Designing a minibinder for a CBS domain-containing protein

The binder covers a mixed surface on a CBS domain-containing protein from Actinomycetota: a helix bearing both oily and charged side chains, a long, largely polar loop, and a few neighbouring segments. The binder has 86 residues and meets this surface mainly with its second and third helices.

Target sequence: MNVKEVMTKDLITLEPDASILDAAQLMKKFNVGTILITQNDKLTGILTDRDIVLRLIAENIDCQDAKLKDFMSQSPVSVSSNEDIQFVADMMAEHQIKRLPIIENNKLVGIVTLGDLSMVAPEQAQEVLEQCSKPLRKDIAA

Starting binder: SREEMARRRREAREELERLKAEYEELKGSMSEFEREDFETAAKSLEMTIERGSPDSVIEATGIYLDAMKELLEKARENRERERRNQ

Co-folded model of the target and the binder:
């Protein structure tokens, strides 16, 4: 099954110069834990609600003045729009993520959510959910 | 073609291993979050090279390699700055 058949095209994005507060407000408004950061339609970063807690709140940094580009993860996990859904599930499970960006011609064109996955591949979705319920991995090279 | 894809996968693996070796020397000059970013990109690239479609190899490999290179460049600058301040 091809990821194009499953992906959600309603994208919630911000640009790198937007504030952390802007990201938190979108997370609240759309009830999502992840914001994708794009510039010229290219995916440049990702920020999660956990990142806000760990990188800003726990460090006593004011979210209103902080910019996404300074705190976002600059190595967002993504796959091609022509990719197989099993590989998508494997990437989501390995990285413990519930939303996977989809790229076509070097542009962000969609996401696959855990909900999308559950509709077409429930066993794979259960595995992703199980991995996401475990503590986050801190170091894959050690 | 299959030969072109095999070459692209081989070249990406060679570059990945080169960057991983440099990372081991520089990770002391990286923040915890920068190390996590590098390791995430490296793992994603490994999975893409090994099991990704041809389109994923073509589109995603450059993104991961560029992210890893930028993180290492920043780490080199931090190390040089620290040495000058000693």
């Amino acid at each position: 099954m091809n990821v194009k058949e499953v992906m959600t095209k309603d994208l919630i994005t911000l640009e790198p110069d937007a504030s952390i507060l802007d990201a938190a407000q979108l997370m609240k408004k759309f009830n999502v834990g992840t914001i994708l950061i794009t510039q010229n339609d290219k995916l440049t970063g990702i920020l999660t609600d956990r990142d806000i807690v760990l990188r800003l709140i726990a460090e006593n940094i004011d979210c209103q003045d902080a910019k996404l580009k300074d705190f976002m993860s600059q190595s967002p996990v993504s796959v091609s729009s022509n990719e197989d859904i099993q590989f998508v599930a494997d990437m989501m499970a390995e990285h413990q993520i519930k939303r996977l960006p989809i790229i076509e011609n070097n542009k962000l064109v969609g996401i696959v959510t855990l909900g999308d996955l559950s509709m077409v591949a429930p066993e794979q979705a259960q595995e992703v959910l199980e991995q996401c319920s475990k503590p986050l991995r801190k170091d894959i090279a050690a | 073609s299959r030969e072109e894809m095999a070459r692209r996968r081989r070249e990406a693996r060679e570059e990945l291993e080169r960057l991983k070796a440099e990372y081991e020397e520089l990770k002391g000059s990286m923040s915890e979050f920068e190390r996590e970013d590098f390791e995430t990109a490296a793992k994603s690239l490994e999975m893409t090279i090994e099991r990704g479609s041809p389109d994923s190899v073509i589109e995603a490999t450059g993104i991961y390699l560029d992210a890893m290179k930028e993180l290492l460049e920043k780490a080199r600058e931090n190390r040089e700055r620290e040495r000058r301040n000693q």

All structures and outcomes here are a model's predictions, plausible but unverified by experiment. Each design is compared with the parent sequence, meaning the best binder so far. Mutations are always in the binder.

1. Q: Is the A41I design a better binder than the parent sequence? A: No, it is predicted to be poorer. A41, in helix 2, only grazes target S75, and with isoleucine the model cannot place the binder reliably. There may be too little room beside the target loop for a branched side chain.

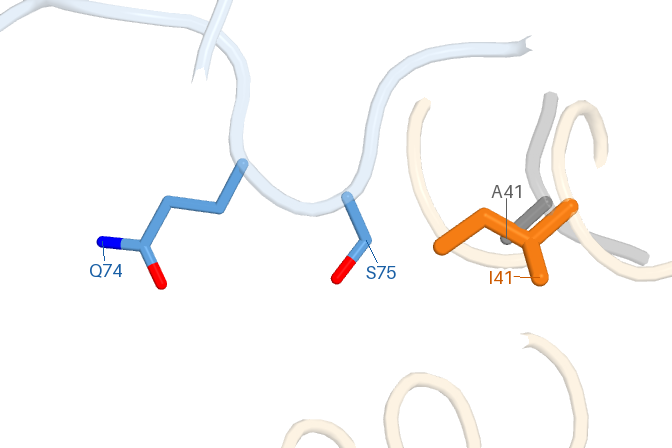
A41I near target Q74 and S75, with the old side chain gray, the new one orange and the target's residues blue. In every panel, a dashed line is a polar contact in that particular model; the text counts only contacts that most of the models share.

2. Q: Is E39F favourable or unfavourable for binding? A: Neither; it is predicted to be neutral. In helix 2, E39 lies near the like charge of target D139. Phenylalanine removes that pairing and rests against target R137, K138, D139 and I140, while binder Y23 reaches I140 and binder K43 pairs with target E94. The added contacts do not explain why nothing improves.

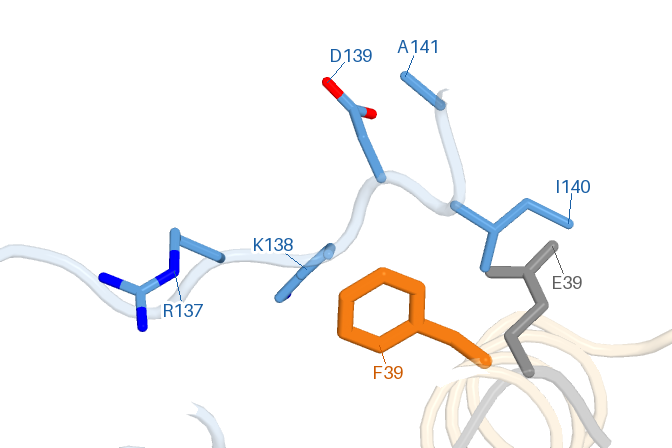
E39F beside the target stretch from R137 to A141.

3. Q: Does S56V raise, lower or preserve binding? A: It is predicted to lower it sharply. S56, early in helix 3, hydrogen-bonds to target E83 and the backbone of target S80. Valine has no hydroxyl to make these bonds, which probably explains why no dependable complex emerges.

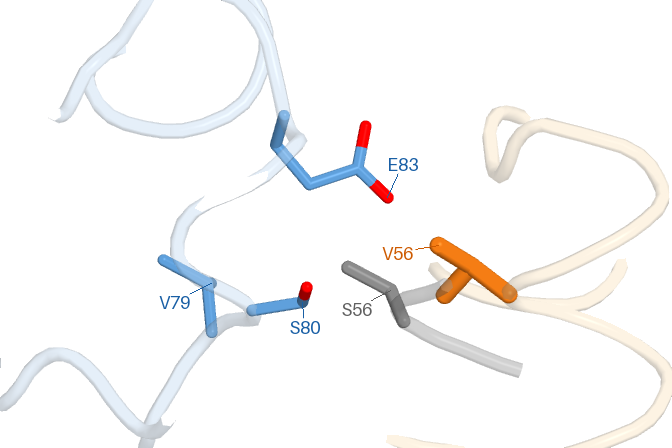
S56V with target V79, S80 and E83.

4. Q: Does E32L make the binder less effective? A: No, it is expected to be about equally effective. E32, in helix 2, forms a salt bridge with target K138, whereas leucine makes no lasting contact. The original bridge seems dispensable, although a new one between binder K43 and target E94 could be compensating.

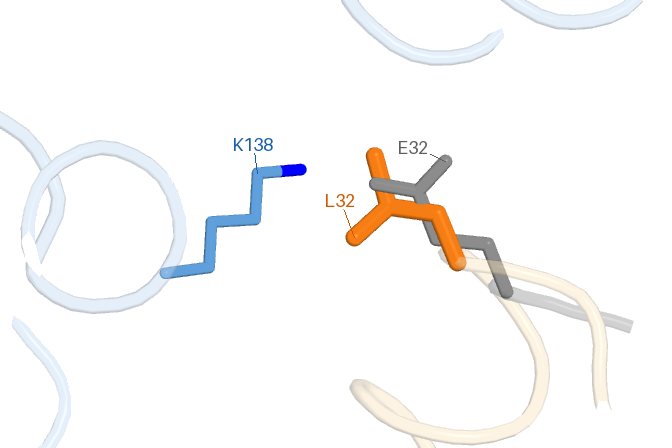
E32L near target K138.

5. Q: Is T40V a help, a hindrance or neither? A: Neither, by the prediction. Threonine and valine are similar in shape, and at this helix 2 position both just brush target S75, V77 and H95. Binder E36 gains contact with target K138, but the parent sequence stays. The threonine hydroxyl apparently contributes little.

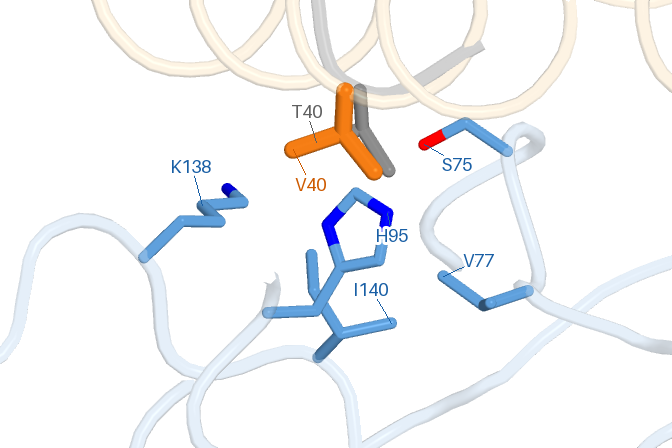
T40V among target S75, V77, H95, K138 and I140.

6. Q: Does A67K give a better binder than the parent sequence? A: Yes, it is predicted to be better, and it becomes the parent sequence. A67, in helix 3, sits against target S75. The longer lysine lies along target Q74 and hydrogen-bonds to it, a likely source of the gain. Elsewhere, binder D37 meets target Q74, binder K43 bridges to target E94, and binder S56 touches target E83 while losing its bond to target S80.

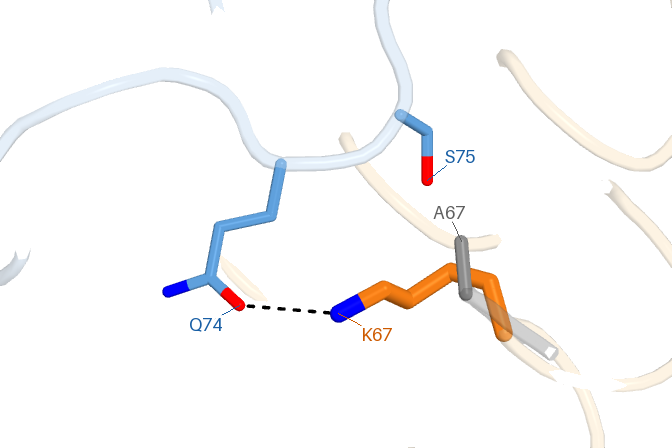
A67K beside target Q74 and S75.

7. Q: Is F33L favourable or unfavourable for binding? A: Favourable in the model, so it joins A67K in the parent sequence. F33, in helix 2, leans on target R55, while leucine lightly touches target R55, F71, M72 and S73. A smaller side chain that is still hydrophobic may fit more comfortably, though such light contacts hardly account for the gain.

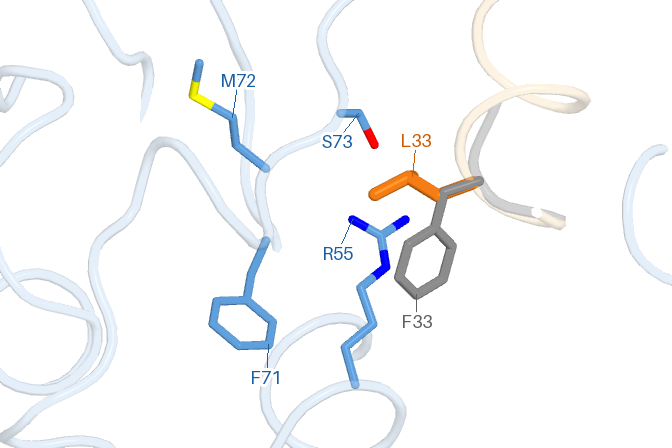
F33L with target R55, F71, M72 and S73.

8. Q: Does M47L raise, lower or preserve binding? A: It is predicted to preserve it, and methionine is kept. Both side chains reach from helix 2 to target D90, M91 and E94. Binder T48 gains contact with target F87, while binder K43 loses its salt bridge to target E94. Leucine's similar size and oiliness probably make it an adequate substitute.

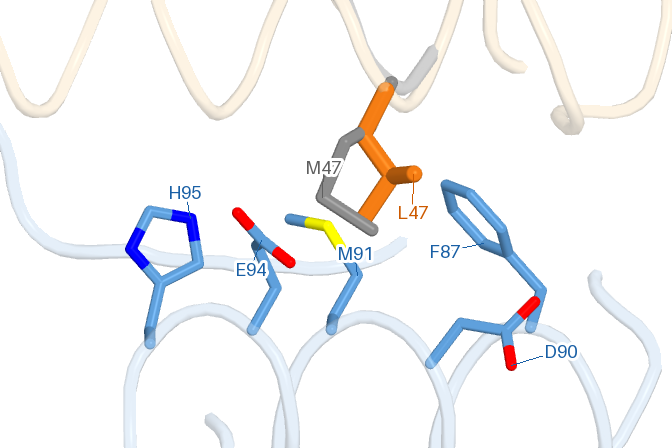
M47L facing target F87, D90, M91, E94 and H95.

9. Q: Does M47Y make the binder less effective? A: Yes, it is expected to be less effective. Tyrosine keeps contact with target M91 and E94 and trades D90 for F87. However, binder R51 loses both target F87 and its salt bridge to target D90, and binder D37 loses some contact with target S75. The bulky ring seems to disturb neighbours that methionine and leucine accommodate.

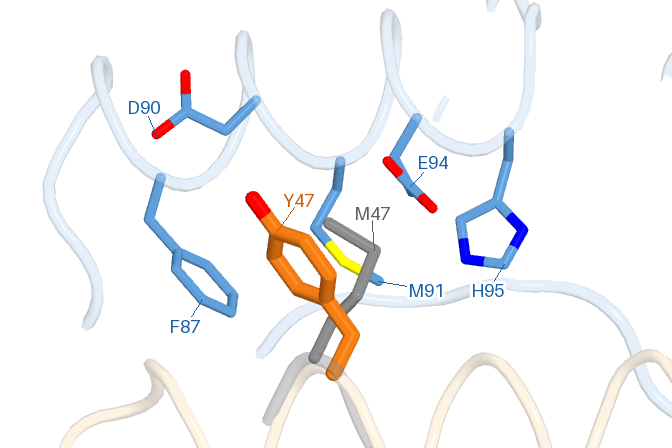
M47Y facing target F87, D90, M91, E94 and H95.

10. Q: Is Y64I a help, a hindrance or neither? A: A predicted hindrance. Y64 extends from helix 3 to hydrogen-bond with the backbone of target S78. Isoleucine, shorter and without a hydroxyl, finds no consistent partner. Bonds from binder S44 to target H95 and from binder E59 to target S80 also vanish, suggesting that tyrosine steadies the wider interface.

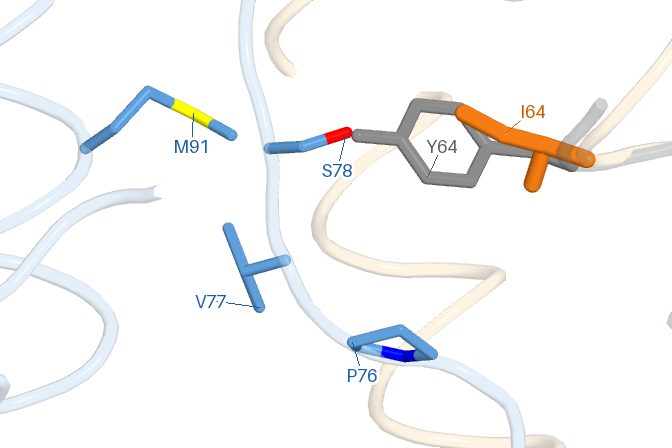
Y64I near target P76, V77, S78 and M91.

11. Q: Is the D37M design a better binder than the parent sequence? A: No, it is predicted to be far poorer. D37, in helix 2, nestles against target S73, Q74 and S75, bonding to the backbone of Q74 and, through its own backbone, to S75. With methionine the binder has no trustworthy placement. This polar loop probably needs a short hydrogen-bonding partner.

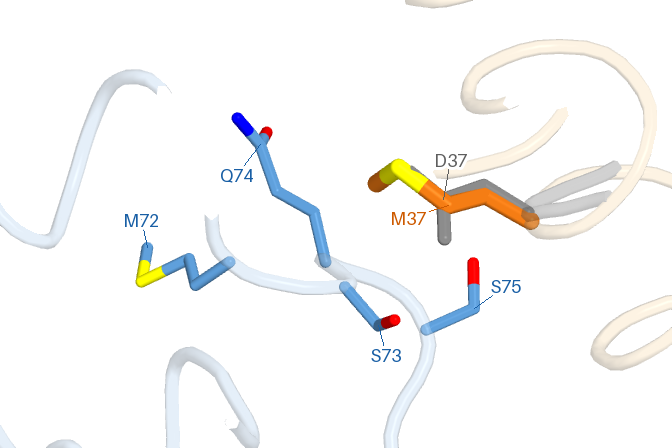
D37M overlaid on the parent's pose, with target M72, S73, Q74 and S75.

12. Q: Is A60L favourable or unfavourable for binding? A: It is predicted to be favourable, and is carried forward with F33L/A67K. A60, in helix 3, makes no lasting contact, but leucine reaches target V79 and I103, apparently covering an unused hydrophobic patch. Binder M47 and D55 gain contact with target F87 and N82, respectively. Binder S56 regains its bond to target S80 as binder E59 loses its own, and S56 sits less snugly against target E83.

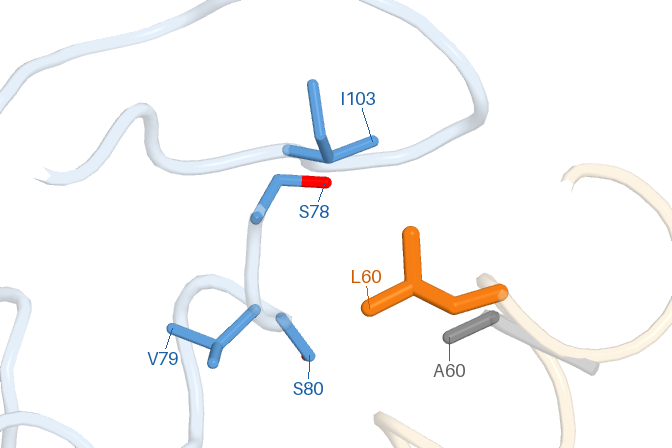
A60L with target S78, V79, S80 and I103.

13. Q: Does K67D raise, lower or preserve binding? A: It lowers predicted binding. Aspartate gives up lysine's hydrogen bond to target Q74 and only skims Q74 and S75. Binder T40 also loses contact with target S75, and binder E59 with target I103 and N105. Like the original alanine, aspartate may be too short, though the reversed charge could matter too.

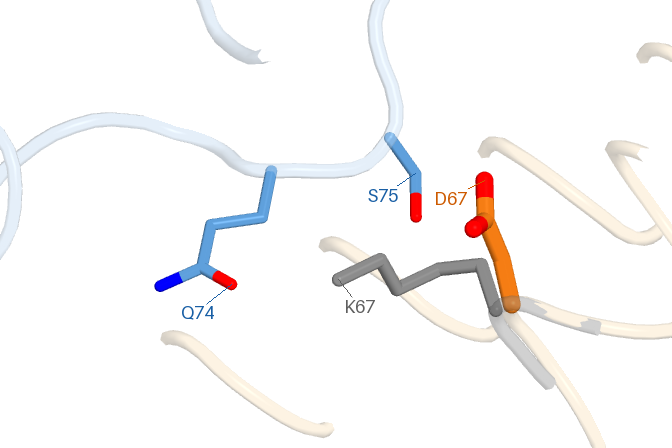
K67D beside target Q74 and S75.

14. Q: Does S56M make the binder less effective? A: Yes, much less effective in the model. Methionine lies against target V79, S80 and F87 but forfeits serine's hydrogen bonds to S80 and E83. Binder E59 picks up a bond to target S80 and loses contact with target N105. Together with S56V, this suggests that oily contact cannot replace the small hydroxyl side chain.

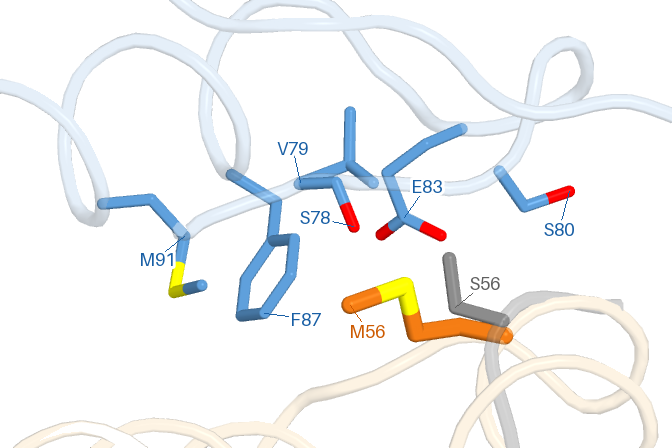
S56M among target S78, V79, S80, E83, F87 and M91.

15. Q: Is G52S a help, a hindrance or neither? A: A hindrance, the model predicts. G52, in the loop between helices 2 and 3, brushes target E83 and F87. Serine presses against F87, while binder E59 loses contact with target I103. The turn may depend on glycine's backbone freedom, but the contacts alone do not settle the cause.

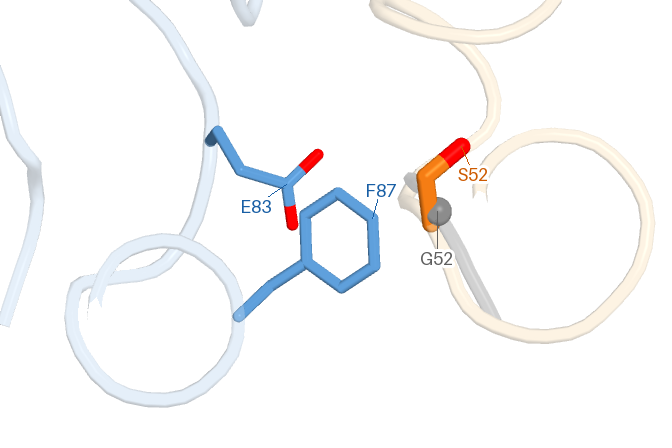
G52S near target E83 and F87.

16. Q: Does M47E give a better binder than the parent sequence? A: No, a far poorer one is predicted. Methionine now spans target F87, D90, M91 and E94. Glutamate keeps M91 but puts a negative charge near E94, and it hydrogen-bonds to target H95 while binder S44 loses its bond there. Repulsion and lost hydrophobic cover probably both contribute.

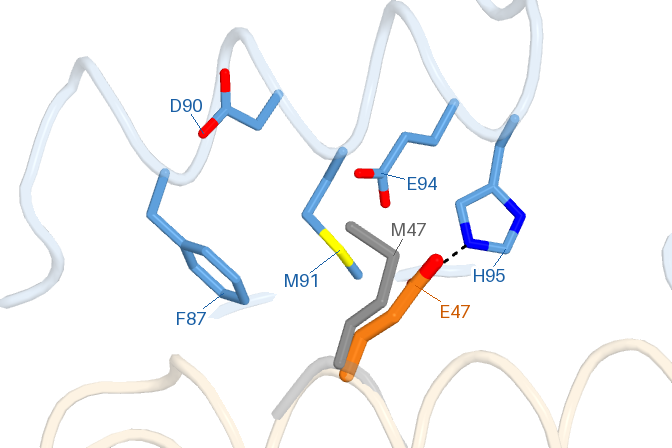
M47E facing target F87, D90, M91, E94 and H95.

17. Q: Is R51K favourable or unfavourable for binding? A: Neither; it looks neutral in the model, and arginine stays. R51, at the end of helix 2, lies against target F87 and forms a salt bridge with target D90. Lysine retains only the F87 contact. The bridge therefore seems optional, and its loss alone is unlikely to explain the M47Y result.

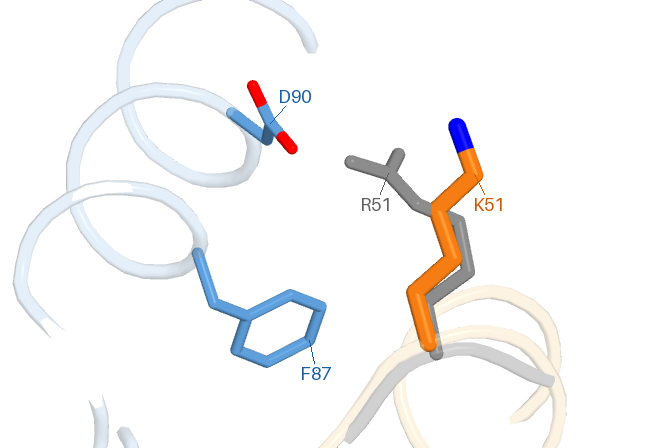
R51K with target F87 and D90.

18. Q: Does L33E raise, lower or preserve binding? A: It is predicted to lower it greatly. In the current parent sequence, L33 rests on target F71. With glutamate, the model finds no convincing bound arrangement. Although target R55 offers a positive charge nearby, this spot seems to favour a hydrophobic side chain.

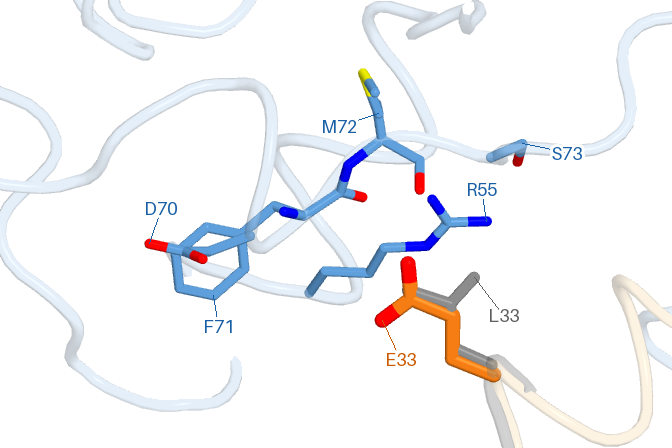
L33E overlaid on the parent's pose, with target R55, D70, F71, M72 and S73.

The best design overall is F33L/A60L/A67K. It is predicted to bind far better than the starting binder, and its interface is modelled with confidence.

Final binder: SREEMARRRREAREELERLKAEYEELKGSMSELEREDFETAAKSLEMTIERGSPDSVIELTGIYLDKMKELLEKARENRERERRNQ

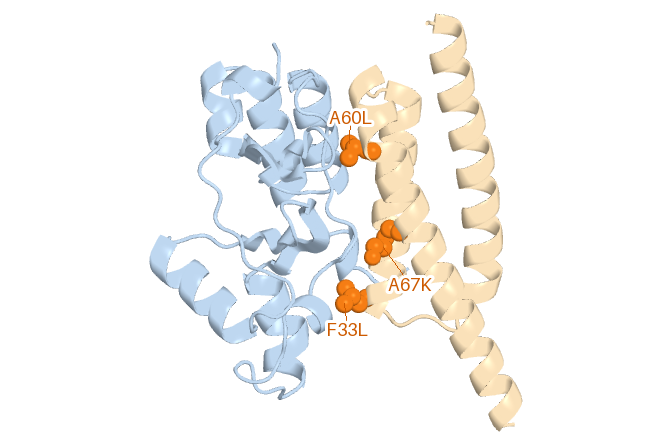
The whole final complex, with the target pale blue, the binder pale orange and the side chains that differ from the start as orange spheres.

What does this target want from a binder? The predictions favour medium-sized hydrophobic side chains at binder positions 33, 47 and 60: leucine at 33 against target F71, methionine or leucine at 47 against the target helix around M91, and leucine at 60 against target V79 and I103.

They also favour well-placed hydrogen bonds to the target's long loop. These come from binder D37 to target Q74 and S75, binder S56 to target S80 and E83, binder Y64 to target S78, and the long binder K67 to target Q74. Binder positions 32, 39, 40 and 51 tolerate the substitutions tried, with no predicted benefit.

The predictions argue against replacing binder D37, S56 or Y64 with oily residues, placing acidic side chains at 33, 47 or 67, putting tyrosine at 47, or enlarging A41 or G52. In these models, extra contact helps only where the side chain's size and chemistry suit the surface beneath it.